Designing a nanobody against a MarR family regulator

A binder for this site has to deal with a chemically mixed surface, where aromatic and aliphatic side chains lie among charges of both signs. Covering the nonpolar parts can pay, but stripping water from a charged group is costly unless it finds a partner. The target is a MarR family transcriptional regulator from Desulfovibrionales, possibly just one domain of it. All structures and binding changes described here are computed, and none has been observed in an experiment.

Target sequence: MLKPQDIVILLKLSLEPDRPWSYNQLAYELRMSASEVHKGIGRAEHAGLFNRQQKRPHRMALDEFLLHGVKYAFAPDLGPVTRGIPTAFSAPVVHCELSAREGEMDVYVWPFSEGNVRGIGLSPLYKSVPEAAVGDAGLYAALALLDAIRIGRVREKRLAERLLSEMLDRATT

Starting nanobody: EVQLVESGGGLVQTGDSLRLSCAASGSDSRIKDAAWFRQAPGKQRELVARVDSDDDTEYADFAKVRFTISRDTAKQTVYLQMSSLRPEDTAVYYCAVVISLRVYWGQGTQVTVSS

Folding the sequences together gives this model.
């Protein structure tokens, strides 16, 4: 069964589809165990989201799941206001017209003790996300856009869907 | 900008020892996590040894007895002491470190162990 952390792995691989990788290297970069990465890729393959022969995600299937399925399969888990790493359109790595209207948007964060932004806590897809994202701007942007889709505010969701699809298209070009 | 410089590799004989060094420059932030990986021709890059921010270590099975990872926080340097080297240890060895939550990779140093 697909788990939320498998999406983190798939996004990491989708953003650099031609980059060689090993389970141990990917695990180190995502702050996951090699066993968890191996199991996650196995689950993703079983779900039809990962191509074993090409060692990369099935791009069109992943796009479909990210845009239409993830918000239902992995609904957002919101908590109290806390300190953390900003996500969704609060993330500094995301550039868009909505960010220009910042006074009208709620602030969302992944709870994280080393974070310096206060906002509505959103449980990350996996416990390692705050650390892995801060160190990888592309992954951070993709995860933040996915959180905006998961939160599901209409205008923000539509923009996030467009930006995330563009980001994944650019990676395959 | 953080740069990693690996050194200490080379051509040695079976049974020899080598000490690999990985020096980080370009940041005042401390190394929080460090690891050595290796990649032999035609094979995937594999973990050799890792040390976390609490100084807990993890070793691949082939390295548990013969290799030791350590670090010198004051020098921003990570070491891999390798002993009883075998031809199977021939590979490019890569340093990886975590500084300010970002993972940096060295360019690699060649270790070649002859019979």
């Amino acid at each position: 069964m697909l788990k939320p952390q498998d999406i983190v792995i798939l996004l990491k691989l989708s953003l650099e589809p031609d980059r060689p990788w090993s389970y141990n290297q990917l695990a180190y970069e995502l702050r996951m165990s090699a066993s968890e990465v191996h199991k996650g890729i196995g689950r993703a393959e079983h779900a039809g989201l990962f191509n074993r022969q090409q060692k990369r995600p099935h791009r069109m299937a992943l796009d479909e799941f990210l845009l239409h399925g993830v918000k239902y399969a992995f609904a957002p888990d919101l908590g109290p206001v806390t300190r953390g790493i900003p996500t969704a359109f609060s993330a500094p790595v995301v550039h868009c017209e909505l960010s220009a209207r910042e006074g009208e948007m709620d602030v969302y964060v992944w709870p994280f003790s080393e974070g310096n932004v206060r906002g509505i806590g959103l449980s990350p897809l996996y416990k390692s996300v705050p650390e892995a994202a801060v160190g990888d701007a592309g992954l951070y942007a993709a995860l933040a856009l996915l959180d905006a889709i998961r939160i599901g505010r209409v205008r923000e969701k539509r923009l996030a869907e467009r930006l995330l699809s563009e980001m994944l298209d650019r990676a395959t070009t | 900008e953080v740069q990693l410089v690996e050194s200490g590799g080379g051509l040695v004989q079976t049974g020899d020892s080598l000490r690999l060094s990985c020096a980080a420059s370009g940041s005042d932030s401390r190394i929080k996590d460090a690891a050595w990986f290796r990649q032999a021709p035609g094979k995937q890059r594999e973990l050799v040894a890792r040390v976390d921010s609490d100084d807990d270590t993890e070793y691949a099975d082939f390295a548990k007895v013969r290799f030791t990872i350590s670090r010198d926080t004051a020098k921003q340097t990570v070491y891999l002491q390798m002993s009883s080297l075998r031809p199977e240890d021939t590979a490019v060895y890569y340093c990886a470190v975590v500084i300010s939550l970002r993972v940096y990779w060295g360019q690699g140093t060649q270790v070649t162990v002859s019979s």

Residues are numbered sequentially along each chain, not by an antibody scheme. At the start, the binder's CDR1, CDR2, CDR3 and framework all touch the target's Tyr28. The framework also meets target Ser22, Asn24, Gln25 and Glu29, while CDR3 reaches Arg31, Glu131, Val134 and Gly135. Each variant is built from the best design so far and compared with it.

The first variant changes valine 98 to aspartate and leucine 101 to phenylalanine, both in CDR3. Val98 lies against the target's Tyr28 and Arg31, while Leu101 touches Glu131 and Val134 and makes a backbone hydrogen bond to Arg31. Introduced together, the edits improve predicted affinity, and both are carried forward. Asp98 forms a salt bridge with Arg31, Phe101 keeps the leucine's contacts and adds target Phe112, and binder Asp33 gains a backbone hydrogen bond to Tyr28. Charge pairing and broader nonpolar contact may both help, but this variant cannot separate them.

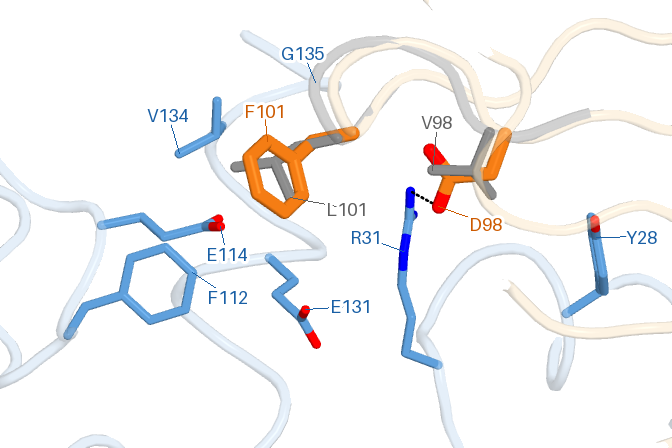
Valine 98 to aspartate and leucine 101 to phenylalanine, with old side chains gray, new ones orange, and target residues including Arg31 and Phe112 blue. Dashes in these pictures mark polar contacts in a single prediction; the description keeps to bonds found in a majority of the models.

The next variant combines aspartate 33 to serine with phenylalanine 101 to arginine. Asp33, in CDR1, rests on the target's Tyr28 and hydrogen-bonds to it, and Phe101 covers target Phe112, Glu131 and Val134. Once these edits are made, the binder is predicted to grip far more loosely than the best design so far. Ser33 retains only a hydrogen bond to Tyr28. Arg101 pairs with target Glu114 but lets go of Phe112 and Glu131, and binder Gln44, Arg45 and Arg50 also lose contacts. The new salt bridge apparently cannot cover these losses, though either edit could be responsible.

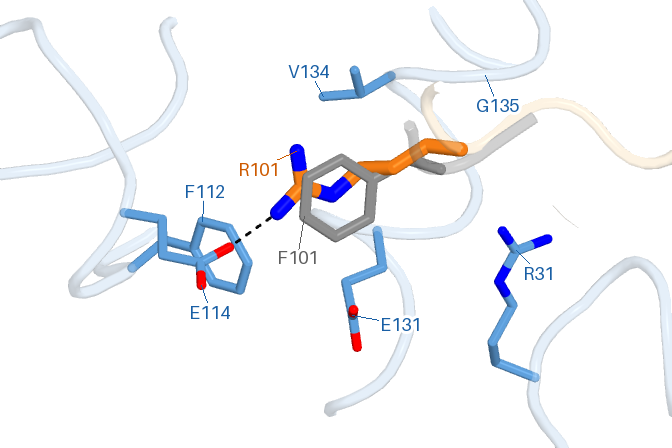
Phenylalanine 101 to arginine, with target Arg31, Phe112, Glu114, Glu131 and Val134.

Aspartate 33 to isoleucine alters the same CDR1 partner of target Tyr28, this time alone. Given this edit, the variant is expected to fall far short of the best design so far. No reliable bound arrangement emerges, so its contacts are unknown. Isoleucine's side chain cannot hydrogen-bond, which suggests that a polar partner for the tyrosine matters here.

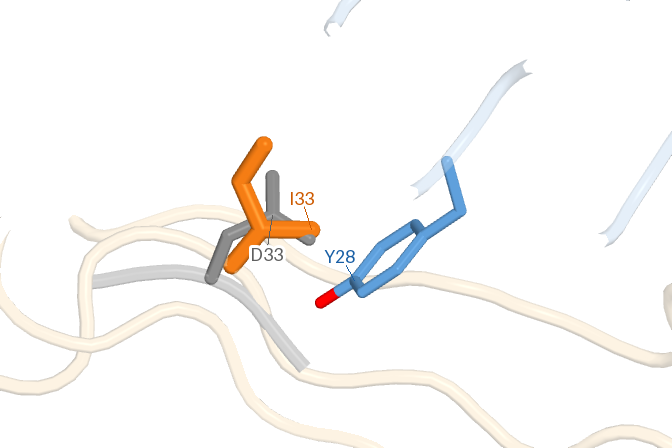
Aspartate 33 to isoleucine, laid onto the earlier design's pose beside target Tyr28.

Phenylalanine 101 to valine shortens the CDR3 side chain that lies across target Phe112, Glu131 and Val134. If you make this edit, predicted binding drops sharply, and the placement of the binder becomes uncertain. Valine is nonpolar too, but is probably too short to span this patch.

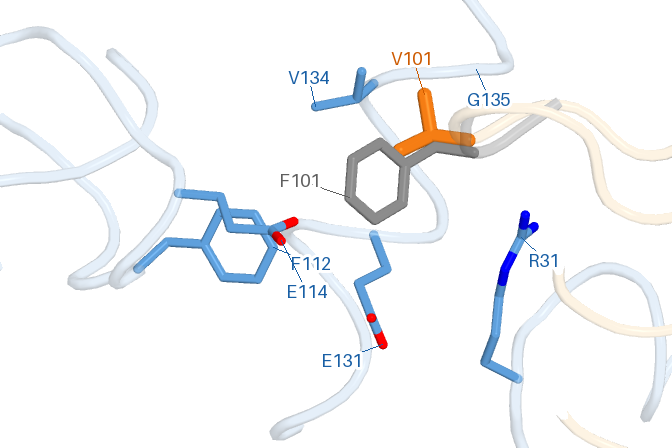
Phenylalanine 101 to valine, laid onto the earlier pose with target Phe112, Glu131 and Val134.

Another variant pairs phenylalanine 101 to leucine with arginine 102 to histidine. Phe101 sits on the target's Phe112 patch, and Arg102, next along CDR3, touches target Gly135. In predicted binding, the pair greatly underperforms the best design so far. There is no dependable complex to inspect, and the loss cannot be divided between removing the ring and replacing the arginine.

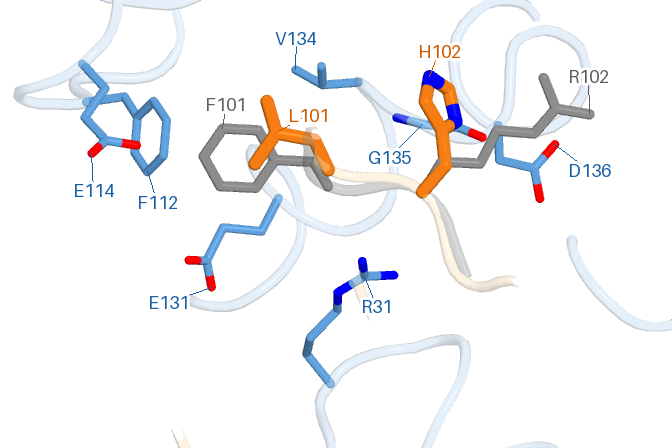
Phenylalanine 101 to leucine and arginine 102 to histidine, laid onto the earlier pose near target Phe112, Val134 and Gly135.

Arginine 50 to tyrosine replaces a CDR2 side chain that leans on the target's Tyr28. Introduced into the binder, it gives a severely compromised predicted affinity, with no well-defined binding position. Two aromatic rings can stack, but a rigid ring may fit this spot less well than arginine's flexible, charged chain.

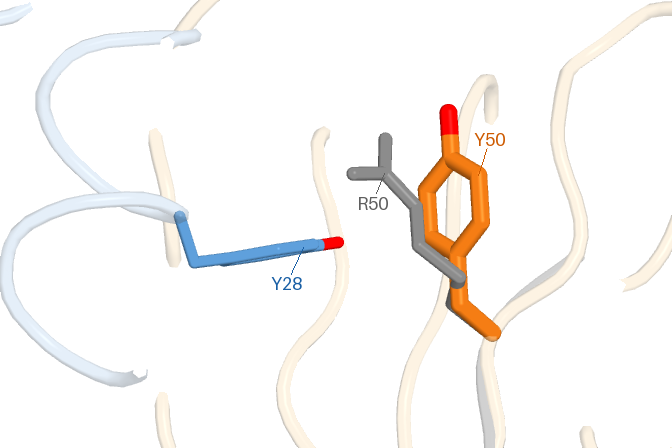
Arginine 50 to tyrosine, laid onto the earlier pose next to target Tyr28.

Valine 103 to isoleucine adds one carbon to a CDR3 residue that touches target Tyr28 and Glu29. With this edit made, the binder is expected to hold the target more tightly, and the variant becomes the best design so far. Ile103 stays on Tyr28 and now meets Arg31 in place of Glu29. The extra carbon plausibly fills space along the arginine while preserving valine's branched shape.

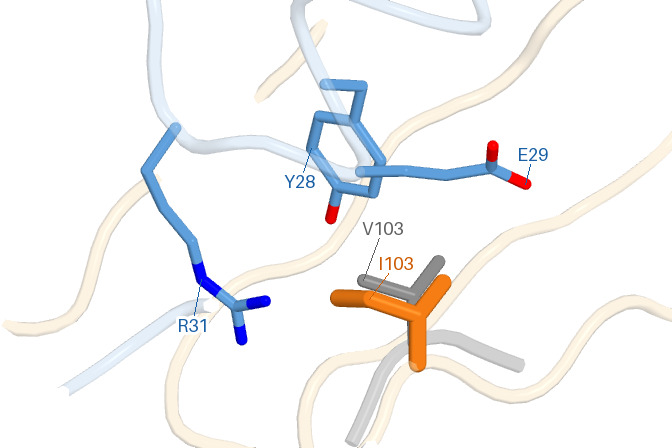
Valine 103 to isoleucine, with target Tyr28, Glu29 and Arg31.

Arginine 102 to leucine removes the charge from the CDR3 residue resting on target Gly135. The variant is expected to bind far less well than the best design so far. Leu102 still touches Gly135, so the contacts do not explain the loss. Arginine's charge or its influence on the loop may matter.

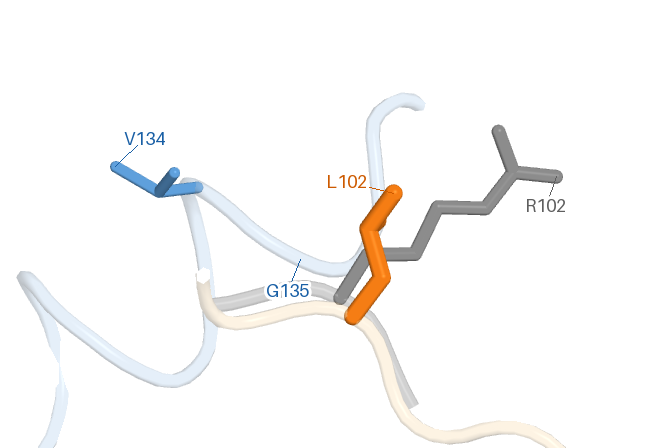
Arginine 102 to leucine, with target Val134 and Gly135.

Lysine 32 to arginine keeps a positive charge in CDR1, where the lysine only grazes target Glu114. If you make this edit, predicted binding goes up, and the edit is kept. Arg32 forms a salt bridge with target Glu131, although it also approaches the like-charged Arg31. In the framework, binder Leu47 gains a backbone hydrogen bond to target Asn24. Arginine's longer reach and broad charged tip probably secure a pairing that lysine misses, outweighing the repulsion.

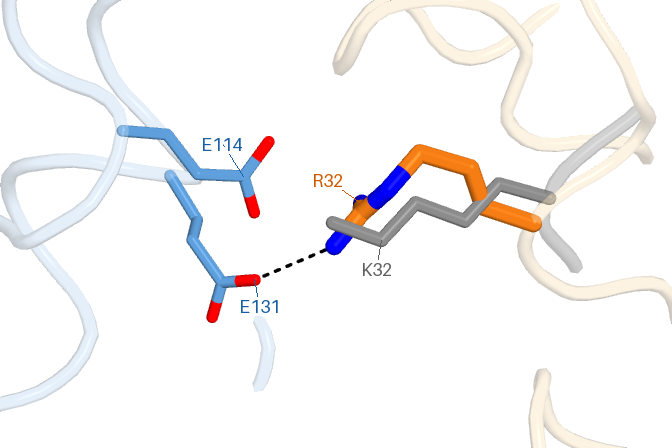
Lysine 32 to arginine, with target Glu114 and Glu131.

Arginine 32 to aspartate reverses the charge that pairs with target Glu131 and lies near Arg31. Against the best design so far, its predicted standing is much lower. The binder settles in a different orientation, with Asp32 bridging to target Arg56. An acid facing Glu131 presumably disfavors the original arrangement, and the new pairing does not make up for it.

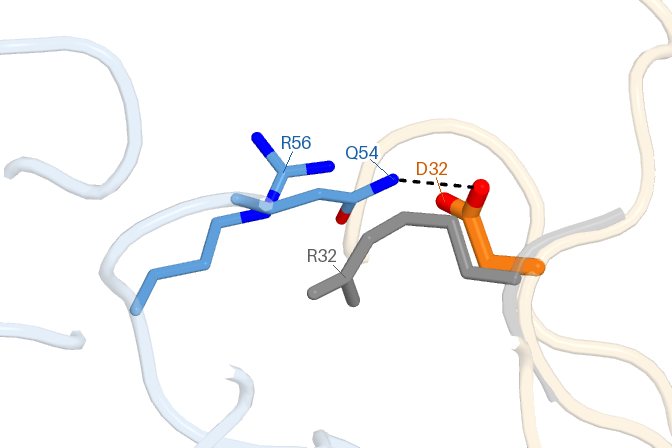
Arginine 32 to aspartate, with the old binder laid onto the new pose and target Gln54 and Arg56 drawn.

Alanine 96 to lysine puts a long, charged side chain at the base of CDR3, where a methyl group touches the target's Tyr28. This edit leaves predicted affinity greatly reduced, and no trustworthy complex is found. The likely difficulty is fitting both bulk and charge into a close contact with the ring.

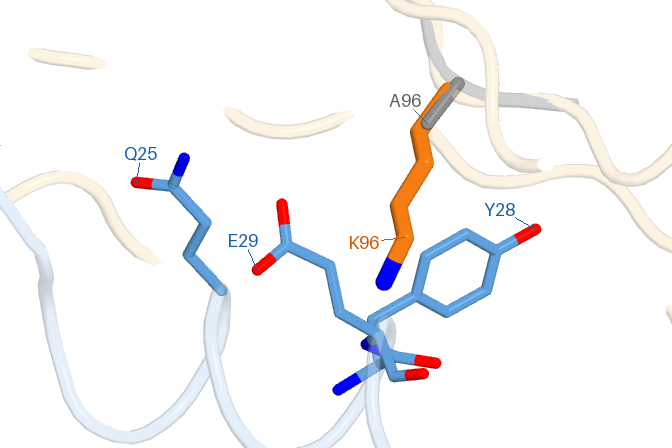
Alanine 96 to lysine, laid onto the earlier pose with target Gln25, Tyr28 and Glu29.

Arginine 32 to tyrosine puts a neutral ring in place of the CDR1 partner of target Glu131. Once it is made, the modelled grip is much looser than that of the best design so far, and the binding position is unresolved. Tyrosine cannot form the salt bridge. Taken with lysine and aspartate, this suggests that the position needs both positive charge and reach.

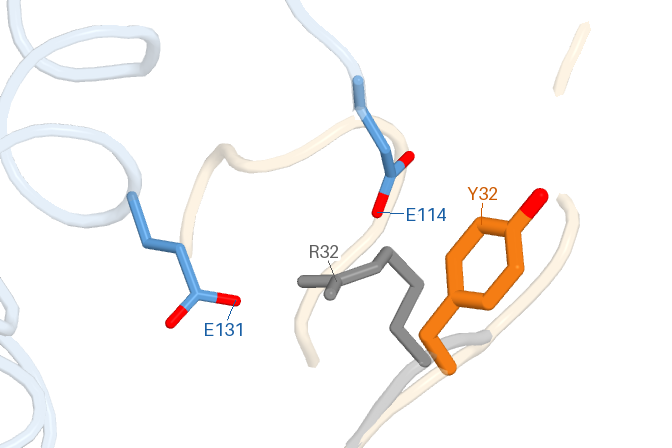
Arginine 32 to tyrosine, laid onto the earlier pose with target Glu114 and Glu131.

Phenylalanine 101 to leucine, made alone, restores the starting residue. In the present design the ring touches target Glu114 as well as Phe112, Glu131 and Val134. Given this edit, the variant is expected to fall short of the best design so far, though less drastically than valine did earlier. Leu101 keeps the backbone hydrogen bond to Arg31 and most of the packing, but misses Glu114. This isolates a benefit of phenylalanine, probably its wider coverage.

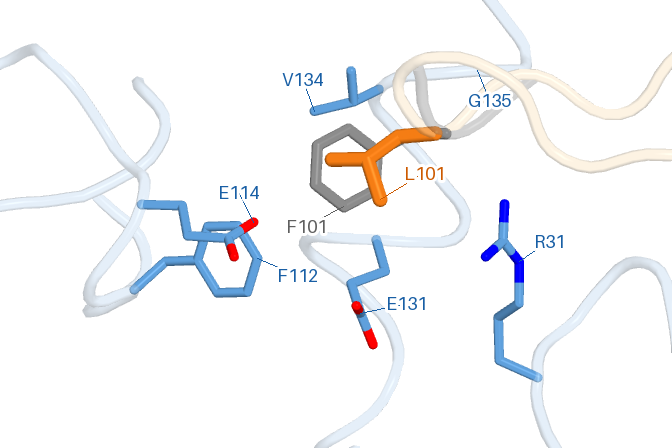
Phenylalanine 101 to leucine, with target Arg31, Phe112, Glu114, Glu131 and Val134.

Aspartate 98 to tyrosine replaces the CDR3 acid that pairs with target Arg31. If you make this edit, computed binding falls steeply. Tyr98 lies against Tyr28 and Arg31 and hydrogen-bonds to the Tyr28 backbone. Binder Asp33 takes over the salt bridge and Gln44 gains a hydrogen bond to the backbone of target Trp21, but binder Arg50 comes close to the like-charged Arg31. Binder Leu47 and Phe101 lose their backbone hydrogen bonds, and Ile103 leaves Arg31. The compact acid seems to hold Arg31 where the rest of CDR3 can use it.

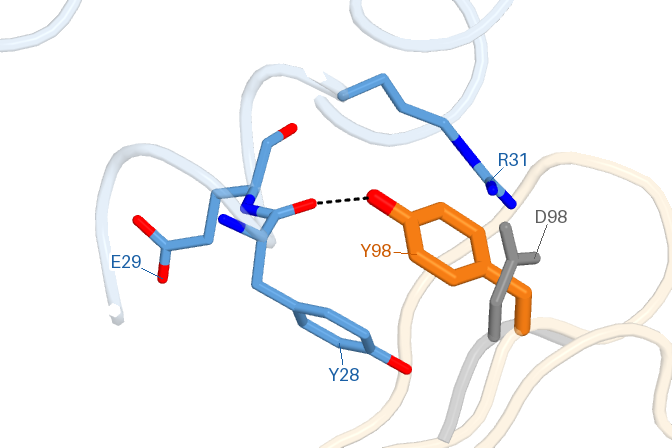
Aspartate 98 to tyrosine, with target Tyr28, Glu29 and Arg31.

Serine 53 to aspartate and aspartate 54 to arginine change neighboring CDR2 residues, neither in steady contact with the target. The pair is predicted to underperform the best design so far. The new residues make no lasting contact either, so the interface offers no explanation. An effect through loop shape or overall charge is possible.

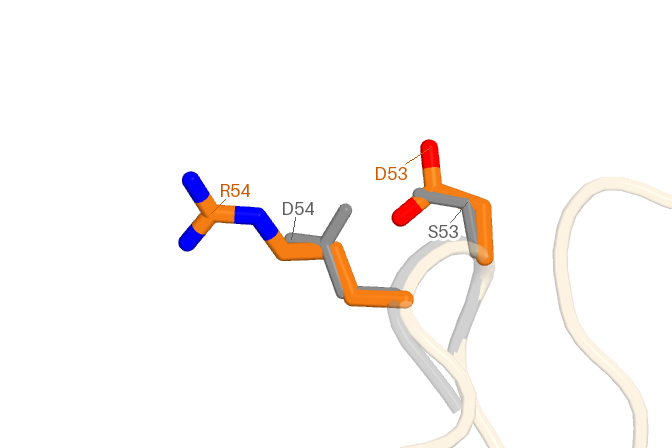
Serine 53 to aspartate and aspartate 54 to arginine, with no target residue close enough to be drawn.

Alanine 96 to tryptophan swaps the CDR3 methyl group beside target Tyr28 for the largest side chain. Introduced into the binder, it lowers predicted affinity greatly and leaves no convincing bound structure. Since charged lysine and neutral tryptophan fare alike, lack of room is the simplest inference.

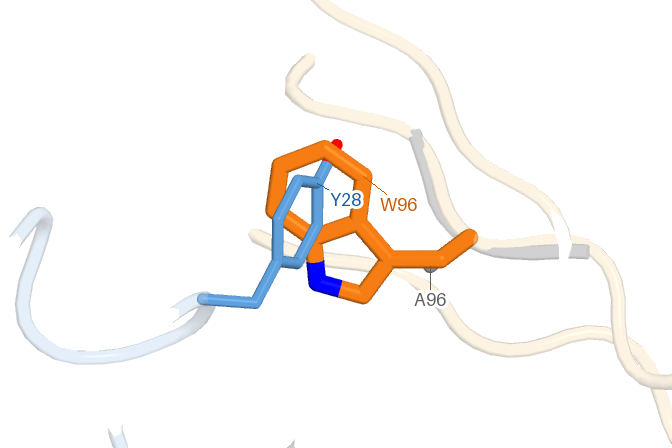
Alanine 96 to tryptophan, laid onto the earlier pose beside target Tyr28.

Arginine 50 to isoleucine makes the CDR2 contact with target Tyr28 shorter and wholly nonpolar. With this edit, the binder is expected to hold on far more weakly, and it cannot be placed with any certainty. Neither a ring nor a branched hydrocarbon stands in for arginine, suggesting that its length, its charge or both are needed.

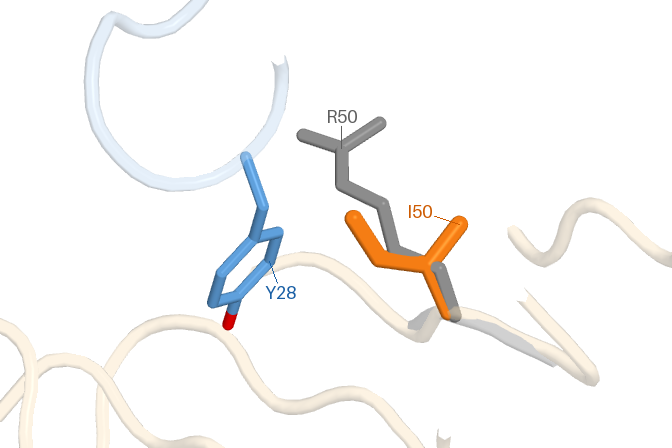
Arginine 50 to isoleucine, laid onto the earlier pose beside target Tyr28.

Phenylalanine 101 to asparagine puts a small amide where the CDR3 ring covers target Phe112, Glu114, Glu131 and Val134. Given this edit, the variant is expected to trail the best design so far by a wide margin, with no settled binding mode. The pattern across phenylalanine, leucine, valine and asparagine suggests that the patch rewards a large nonpolar surface.

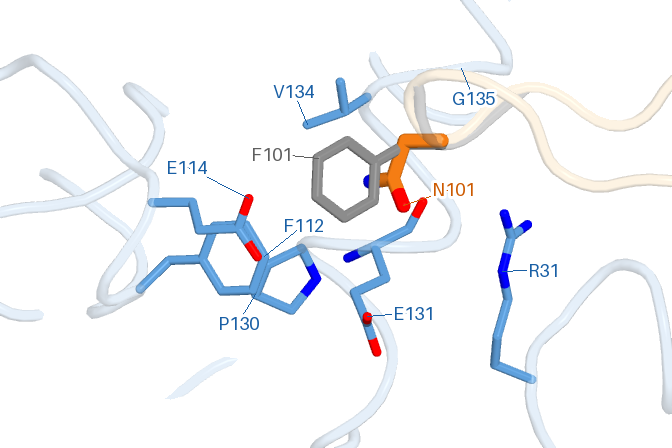
Phenylalanine 101 to asparagine, laid onto the earlier pose with target Phe112, Glu114, Glu131 and Val134.

The best design overall carries lysine 32 to arginine, valine 98 to aspartate, leucine 101 to phenylalanine and valine 103 to isoleucine. It is predicted to bind far better than the starting nanobody, and its interface is modelled with confidence.

Final nanobody: EVQLVESGGGLVQTGDSLRLSCAASGSDSRIRDAAWFRQAPGKQRELVARVDSDDDTEYADFAKVRFTISRDTAKQTVYLQMSSLRPEDTAVYYCAVDISFRIYWGQGTQVTVSS

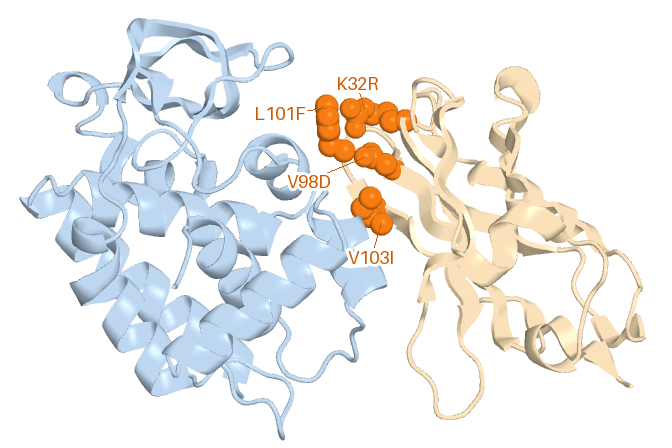
The whole final complex, with the target pale blue, the binder pale orange, and side chains that differ from the start as orange spheres.

The predictions favor a close fit around the target's Tyr28: a hydrogen-bonding aspartate at binder position 33, arginine at 50, a small alanine at 96 and isoleucine at 103. They favor an aspartate at 98 to pair with target Arg31, an arginine at 32 to reach Glu131, and phenylalanine at 101 to cover Phe112, Val134 and the neighboring glutamates. Binder Arg102, Ser53 and Asp54 are best left alone, although their contacts do not show why. The framework residues Phe37, Gln44, Arg45, Leu47 and Trp105 complete the interface along target Ser22 to Glu29, and were not varied. The changes to avoid, by these predictions, are bulk at 96 or 98, smaller or polar side chains at 101, a nonpolar side chain at 33, and loss of the positive charge at 32, 50 or 102.